# Mutating a nanobody against UPF0147 protein ENV19_04520

The target was UPF0147 protein ENV19_04520 from the TACK group, possibly just one domain of it: MSKTTRKKDLENEEKIVRAIEMLSFVVNDVTTPRNIRNSIKEVINNLSKKNTTPGIRAAAAINVLDEISQDPNLSTISRTRIWSSLTLLEDIKD

The starting binder was a 114-residue nanobody (VHH): QVQLVESGGGLVQAGGSLRLSCAASGSIDDVIMQGWYRQAPGKQRELVAAILESGTEIYADSVKGRFTLSRDNAKNTVYLQMNSLKPEDTAVYYCNVIGFTAYWGQGTQVTVSS

Predicted starting complex, target first:
Amino acid sequence: MSKTTRKKDLENEEKIVRAIEMLSFVVNDVTTPRNIRNSIKEVINNLSKKNTTPGIRAAAAINVLDEISQDPNLSTISRTRIWSSLTLLEDIKD
Amino acid sequence: QVQLVESGGGLVQAGGSLRLSCAASGSIDDVIMQGWYRQAPGKQRELVAAILESGTEIYADSVKGRFTLSRDNAKNTVYLQMNSLKPEDTAVYYCNVIGFTAYWGQGTQVTVSS
């Protein structure tokens, strides 16, 4: 239904906003390796665009974040924040 | 270092209005998202409203239709117009700006009396 689709779009963007907030704490954490911080910054930047649907942007982010979440050089707190952001993004349905 | 300063909080009766301001003390590079969050005593901080660099505006369901974001880029300031205020809107309101790093203000108290 058309009004459900519009509400769904806003619900998806809210999940994106929450994911961006969570990822920003990892970017700000100086204990996170610089290459990882730069990769997450790129993920945040792409999530904030409006060039594709929330689902497409989330799928791209998930691919990158899933790989990053397995990096042994992440602190426990940063890994948890990435997992929390993945949970939000994986719940996005176009 | 860039600092965010919130202002415009205070005490207001239910049904009233307040306008919050969030001013940056200098330029913030590559702004990706700007927003407002709030935290009531004993509760977790929650998203109130945010604007992405795309121009997309997001509002929490609890404030939708009552609160409005706006920006004045010339003043490096983001506003939150809060109308039809309810006692449950009582909280400390924080602004944030996410760019190369994330910045948070110290918060401004909003108290809505019944």

The site was mostly helical. One stretch of the target, Leu10 to Asn28, mixed hydrophobic residues such as Val17, Ile20 and Phe25 with several glutamates. Another ran from Lys41 through Ile44, Ser48 and Lys49 into a loop at Lys50. Numbering is sequential along each chain, with no antibody scheme applied.

All structures and outcomes here came from prediction, and none from experiment. Each design was built on the baseline, meaning the best design so far, and compared with it. All mutations were in the binder.

## Design 1: isoleucine 58 to arginine, alanine 102 to threonine

The predicted effect was strongly negative, and the binder could not be placed reliably. Ile58 in CDR2 had rested on the target's Leu10, Glu13, Glu14 and Val17, while Ala102 in CDR3 made a backbone hydrogen bond to its Asn28. Arginine looks attractive beside glutamates, but may have been too long and polar to replace that packing. The threonine could also have been responsible.

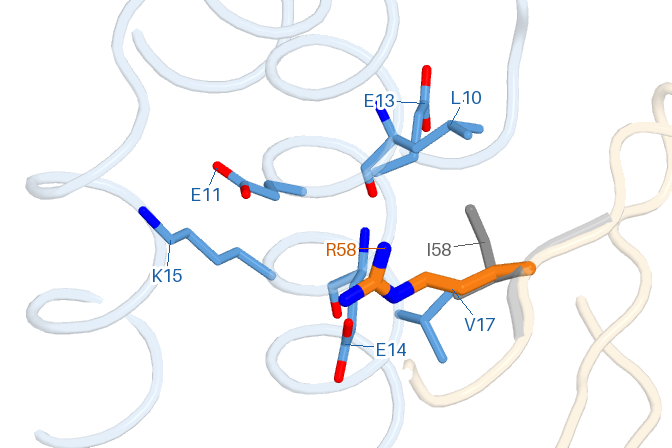
Isoleucine 58 to arginine, overlaid on the earlier pose near target Leu10, Glu13, Glu14 and Val17, with the old side chain gray, the new one orange and target residues blue. Throughout, dashed lines are the polar contacts of just the one model drawn; the description keeps to bonds found in a majority of the models.

## Design 2: glutamate 53 to proline, isoleucine 98 to leucine, glycine 99 to aspartate

This trio was computed to be very unfavorable, leaving no dependable pose. Glu53 in CDR2 had formed a hydrogen bond to target Ser48 and a salt bridge to Lys49, and proline's side chain can make neither. In CDR3, leucine changed the shape that had fitted the target's Ile20 and Ser24. Gly99 had no consistent contact, but replacing it may have restricted the loop.

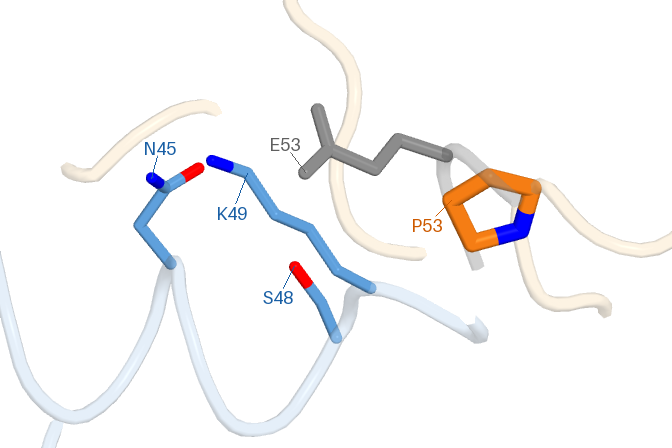
Glutamate 53 to proline, beside target Asn45, Ser48 and Lys49.

## Design 3: glycine 99 to phenylalanine, phenylalanine 100 to valine

The modelled interaction got much weaker, with no trustworthy placement. The old contacts explained little, since Gly99 made no steady ones and Phe100 only grazed the target's Val27 and Lys41. One possibility is that CDR3 needed glycine's backbone freedom, or the ring at position 100, to hold its shape.

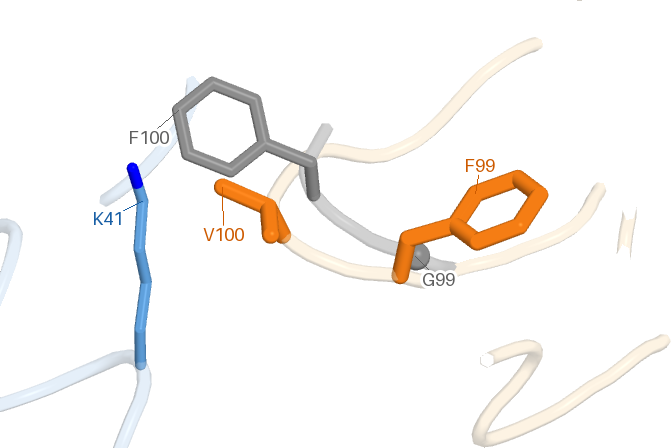
Glycine 99 to phenylalanine and phenylalanine 100 to valine, near target Lys41.

## Design 4: alanine 50 to methionine, serine 54 to arginine, threonine 101 to tyrosine

This design was predicted to bind far more weakly, and its position was uncertain. All three side chains grew. Ala50 had sat against target Val17, perhaps with little room to spare, and Ser54 against target Lys50, where arginine would bring like charges together. Thr101 had only brushed the target's Asn28.

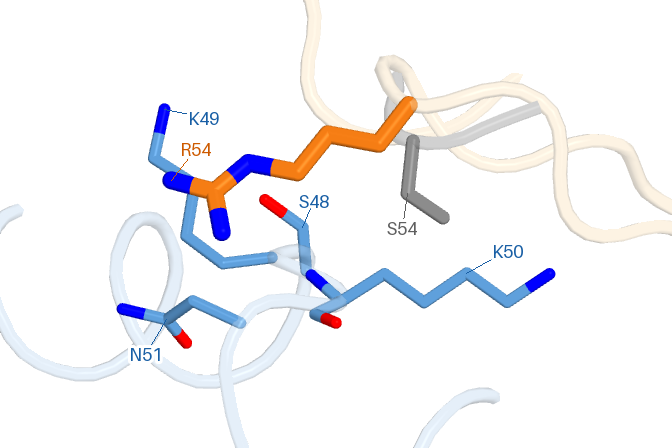
Serine 54 to arginine, overlaid on the earlier pose near target Ser48, Lys49, Lys50 and Asn51.

## Design 5: tyrosine 59 to leucine, threonine 101 to glutamate

The predicted effect was neutral, so the baseline stayed. Leu59 lost the faint contact that tyrosine had made with target Glu14, and Glu101 skimmed target Asn28 just as threonine had. Both positions lay at the rim, which probably explained the tolerance.

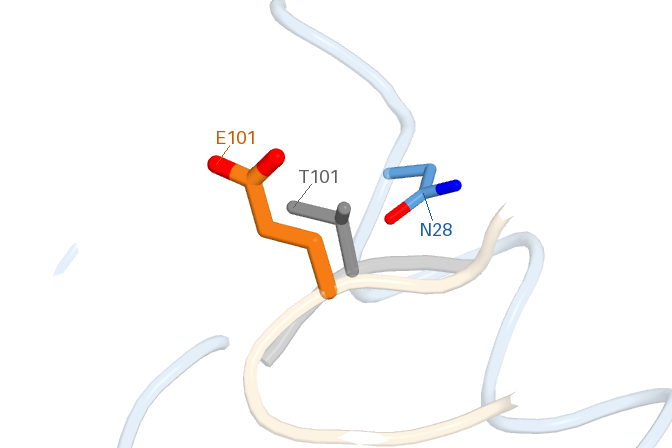
Threonine 101 to glutamate, next to target Asn28.

## Design 6: isoleucine 98 to lysine, phenylalanine 100 to isoleucine

These CDR3 mutations were computed to be highly unfavorable, and no convincing pose emerged. Ile98 had covered the target's Ile20 and Ser24. Lysine there may have buried a charge against nonpolar surface, even with target Glu21 nearby. Position 100 also lost its ring again, so the cause stayed ambiguous.

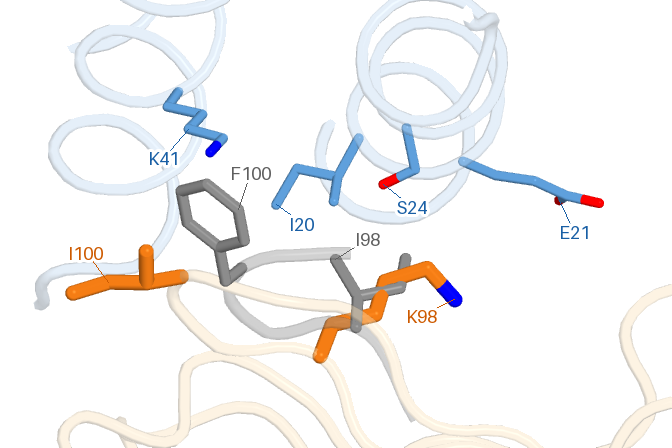
Isoleucine 98 to lysine and phenylalanine 100 to isoleucine, with target Ile20, Glu21, Ser24 and Lys41.

## Design 7: methionine 33 to leucine, isoleucine 58 to phenylalanine

The modelled interaction became far weaker, without a reliable binding mode. Met33 in CDR1 had lain across the target's Val17 and Ile20, and Ile58 had also touched Val17. Both replacements were hydrophobic, which suggested a problem of shape: leucine is less adaptable than methionine, and phenylalanine is bulkier than isoleucine.

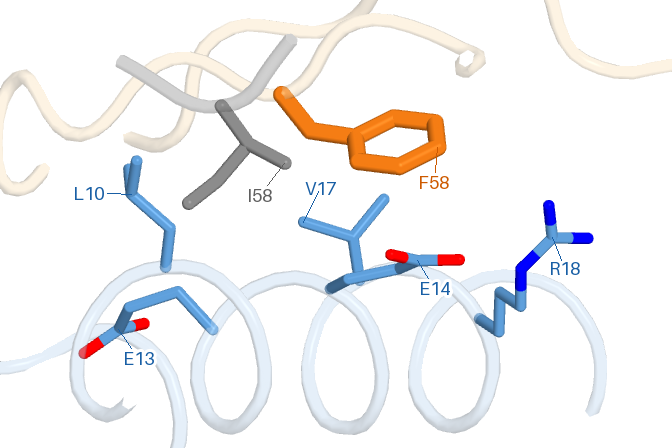
Isoleucine 58 to phenylalanine, among target Leu10, Glu13, Glu14, Val17 and Arg18.

## Design 8: serine 54 to lysine, glycine 99 to phenylalanine

Predicted binding was much weaker, and the pose was again unresolved. Where Ser54 had touched target Lys50, lysine would add positive charge to an already basic patch. Phenylalanine at 99 repeated a possible strain on CDR3, and either mutation might have been enough.

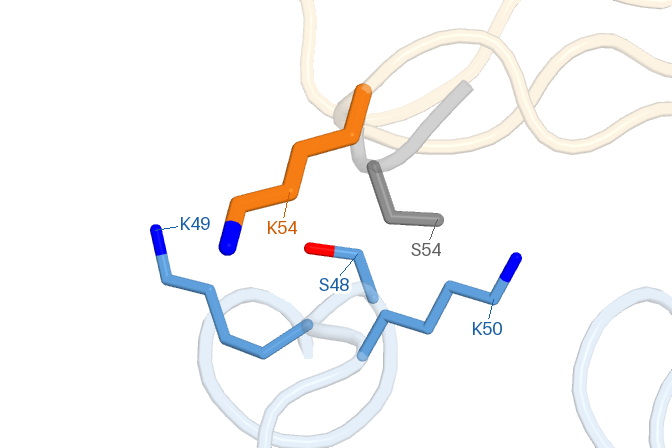
Serine 54 to lysine, overlaid on the earlier pose beside target Ser48, Lys49 and Lys50.

## Design 9: leucine 52 to histidine, serine 54 to lysine, alanine 102 to serine

The combination had a large negative predicted effect and gave no credible placement. Histidine put a polar ring where Leu52 in CDR2 had met target Val17, and Lys54 again risked repulsion from the target's lysines. Serine at 102 could in principle keep the backbone bond to target Asn28, making it a less obvious suspect.

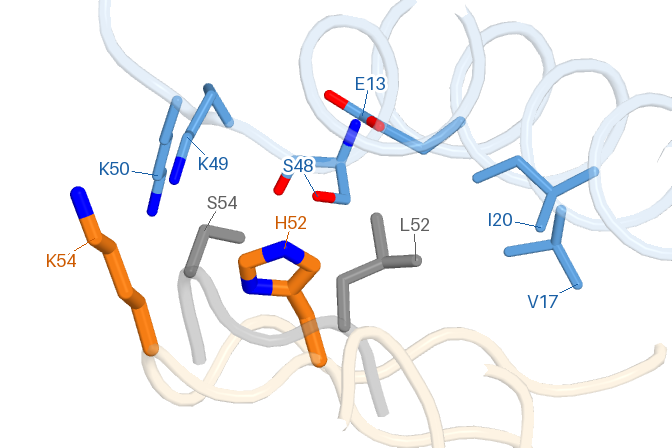
Leucine 52 to histidine and serine 54 to lysine, overlaid on the earlier pose near target Val17, Ile20, Lys49 and Lys50.

## Design 10: isoleucine 32 to valine, threonine 56 to valine

This pair was predicted to bind more tightly and became the baseline. In CDR1, Ile32 had touched the target's Ile44 and Asn45, whereas the shorter valine touched Ile44 and Ser48. In CDR2, Val56 kept threonine's contact with target Glu13, swapping a hydroxyl for a methyl that may have suited the glutamate's carbon stem. Framework Leu47 also gained contact with target Arg18. Neither mutation was tested alone.

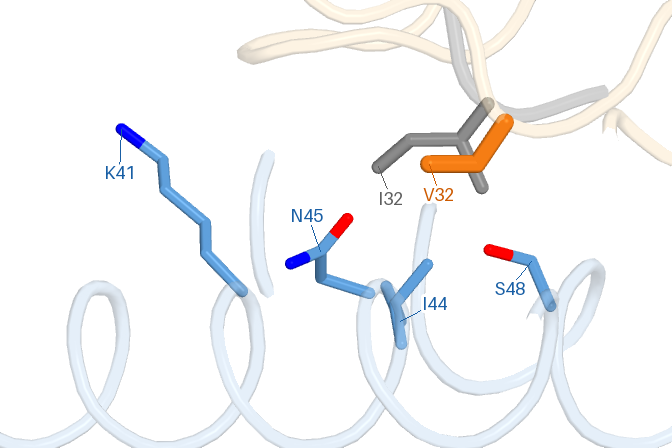
Isoleucine 32 to valine, facing target Lys41, Ile44, Asn45 and Ser48.

## Design 11: glutamate 57 to threonine, isoleucine 58 to valine

The modelled interaction got stronger, and both CDR2 mutations were carried forward. In the baseline, Ile58 had contacted the target's Leu10, Glu13 and Glu14. Valine gave up Leu10 and picked up Val17, while the binder's Ser54 gained contact with target Lys49.

Position 57 only grazed target Leu10 before and after, but removing its negative charge near the target's glutamates may have helped. A smaller residue at 58 may equally have let the loop settle, consistent with the poor predictions for designs carrying arginine or phenylalanine there.

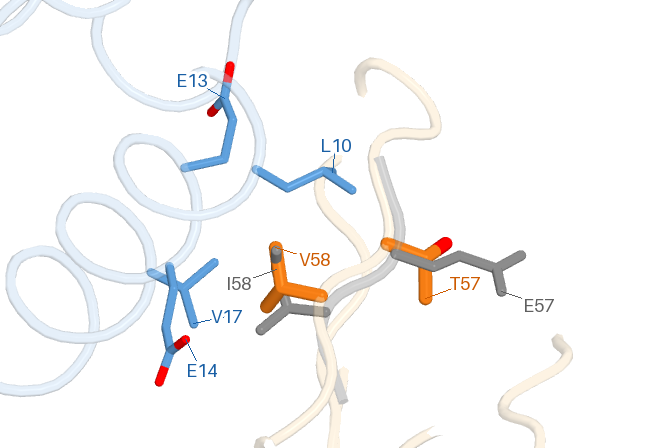
Glutamate 57 to threonine and isoleucine 58 to valine, against target Leu10, Glu13, Glu14 and Val17.

## Design 12: isoleucine 28 to threonine, alanine 102 to proline

Predicted binding was essentially unchanged, and the pair was not kept. Position 28 in CDR1 had no steady contact either way. Proline, which lacks a backbone NH, traded alanine's hydrogen bond to target Asn28 for packing against Ser24, Phe25 and Asn28.

Framework Tyr37 gained a hydrogen bond to target Glu21, Ile98 reached that same glutamate, and Phe100 met target Ile44. However, framework Trp104 lost target Phe25. The gains and losses apparently cancelled.

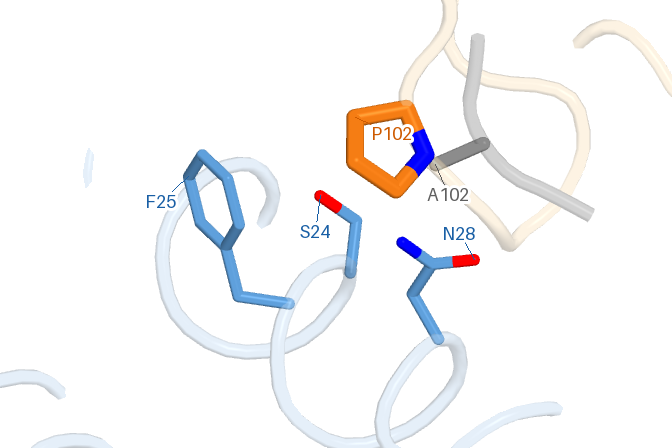
Alanine 102 to proline, beside target Ser24, Phe25 and Asn28.

## Design 13: isoleucine 28 to threonine, serine 54 to asparagine, alanine 102 to proline

These three were computed to be favorable and formed the new baseline. Only Asn54 separated this design from the previous one, so it was the likely source of the gain, at least alongside Thr28 and Pro102, which behaved as before.

Ser54 had simply rested on the target's Lys49 and Lys50. Asn54 packed against Ser48 and Lys49, made a backbone-to-backbone hydrogen bond with Ser48, and hydrogen-bonded to the backbone of Lys50. The end of a helix often exposes unpaired backbone groups, and a neutral amide can plausibly engage them without the repulsion that lysine or arginine would face.

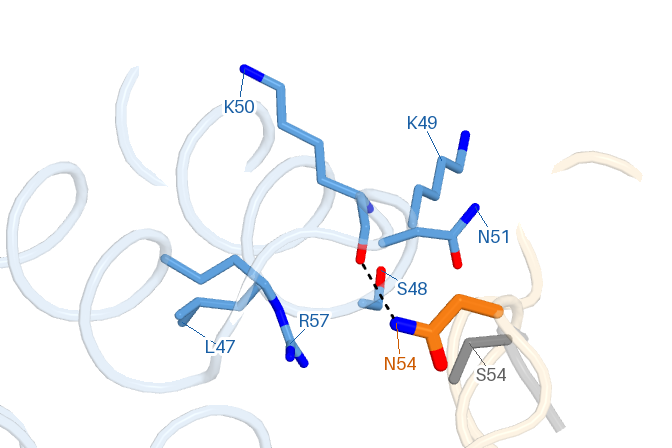
Serine 54 to asparagine, near target Ser48, Lys49, Lys50 and Asn51.

## Design 14: leucine 52 to proline, asparagine 54 to tyrosine

The predicted effect was sharply negative. Leu52 had spanned the target's Val17 and Ser48, but proline held no steady contact. Tyr54 lost asparagine's hydrogen bonds and only brushed target Ser48 and Lys50. The binder shifted: Val56 reached target Leu10, but Leu47, Glu53 and Ile98 lost their packing against target Arg18, Lys49 and Ile20, respectively. Two CDR2 anchors had apparently gone at once.

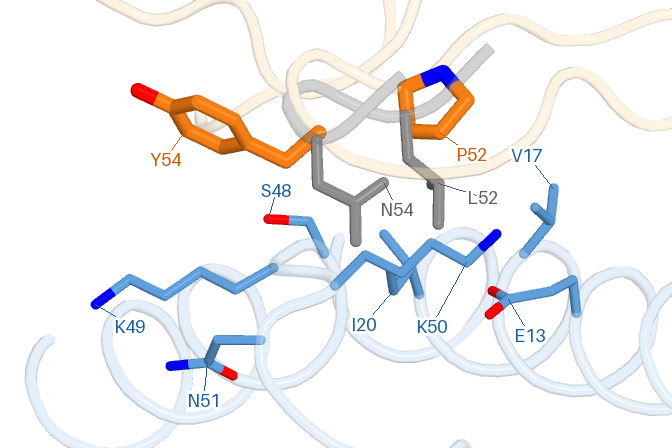
Leucine 52 to proline and asparagine 54 to tyrosine, with target Val17, Ser48, Lys49 and Lys50.

## Design 15: leucine 52 to phenylalanine, valine 58 to isoleucine

This design was predicted to bind much more weakly, and it adopted a different pose. Phe52 left target Val17 for Ile20 and Ile44 while keeping Ser48. Ile58 retained target Val17 but lost Glu13 and Glu14. Earlier baselines had accommodated isoleucine at 58, so the bulky ring seemed the likelier cause.

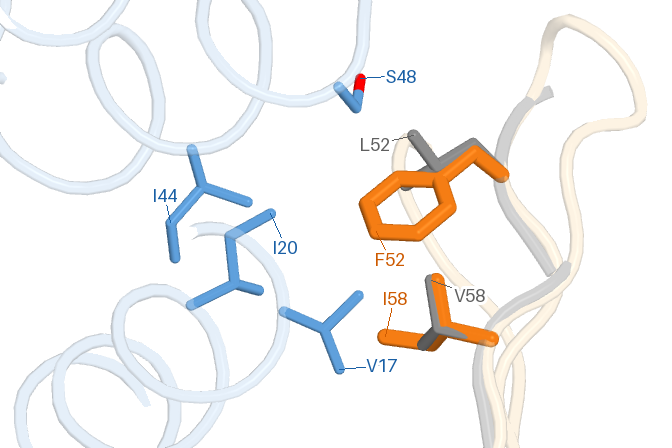
Leucine 52 to phenylalanine and valine 58 to isoleucine, with the old binder overlaid on the new pose near target Val17, Ile20, Ile44 and Ser48.

## Design 16: alanine 50 to proline, phenylalanine 100 to tyrosine, proline 102 to isoleucine

The modelled interaction weakened greatly. Pro50 still touched target Val17, though it may have distorted the binder's backbone. Phe100 had by now packed against the target's Lys41, Ile44 and Asn45, whereas tyrosine kept only Lys41, adding a backbone hydrogen bond to it. Ile102 held target Ser24 and reached Val27, but gave up Phe25 and Asn28.

Small gains at Val32 and Asn54 came with the loss of Tyr37's hydrogen bond and of contacts from Leu47 and Leu52, suggesting a poorer fit across the interface.

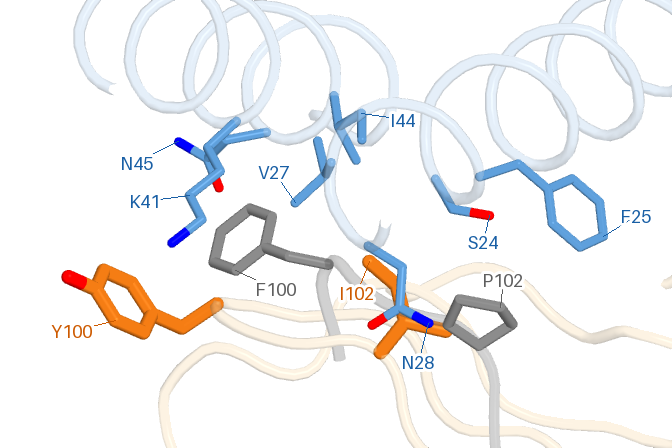
Phenylalanine 100 to tyrosine and proline 102 to isoleucine, near target Ser24, Phe25, Asn28, Lys41 and Ile44.

## The final design and what the target wants

Design 13 was the best overall: QVQLVESGGGLVQAGGSLRLSCAASGSTDDVVMQGWYRQAPGKQRELVAAILENGVTVYADSVKGRFTLSRDNAKNTVYLQMNSLKPEDTAVYYCNVIGFTPYWGQGTQVTVSS

It carried Thr28, Val32, Asn54, Val56, Thr57, Val58 and Pro102. It was predicted to bind far more tightly than the starting nanobody, with a confidently modelled interface.

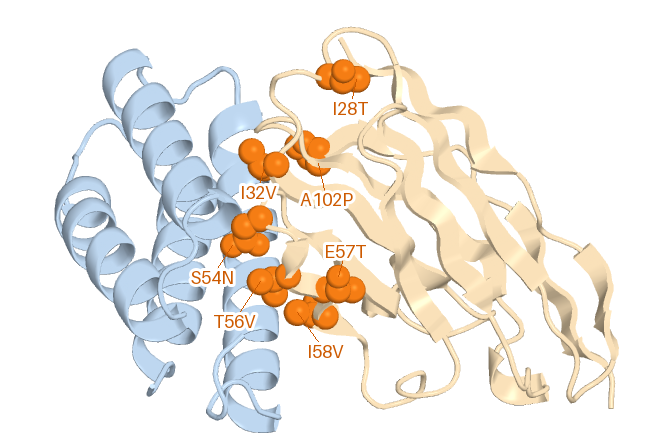
The final complex, with the target pale blue, the binder pale orange and side chains that differ from the start as orange spheres.

The predictions favored closely fitted nonpolar side chains over the target's Val17 and Ile20, supplied by Met33, Ala50, Leu52, Val58 and Ile98. Compact valines at 32 and 56 suited target Ile44 and Glu13. In CDR3, Phe100 covered target Lys41, Ile44 and Asn45, while Pro102 fitted near Phe25 without a clear benefit of its own.

The favored polar residues had specific partners: Tyr37 with target Glu21, acidic Glu53 with target Lys49, and neutral Asn54 with the target backbone at Ser48 and Lys50.

The predictions argued against positive charge at binder positions 54, 58 and 98, extra bulk at 50, 52 and 58, proline at 50, 52 or 53, and replacing Gly99 or Phe100. Those mutations always came in combinations, so each warning remains an inference.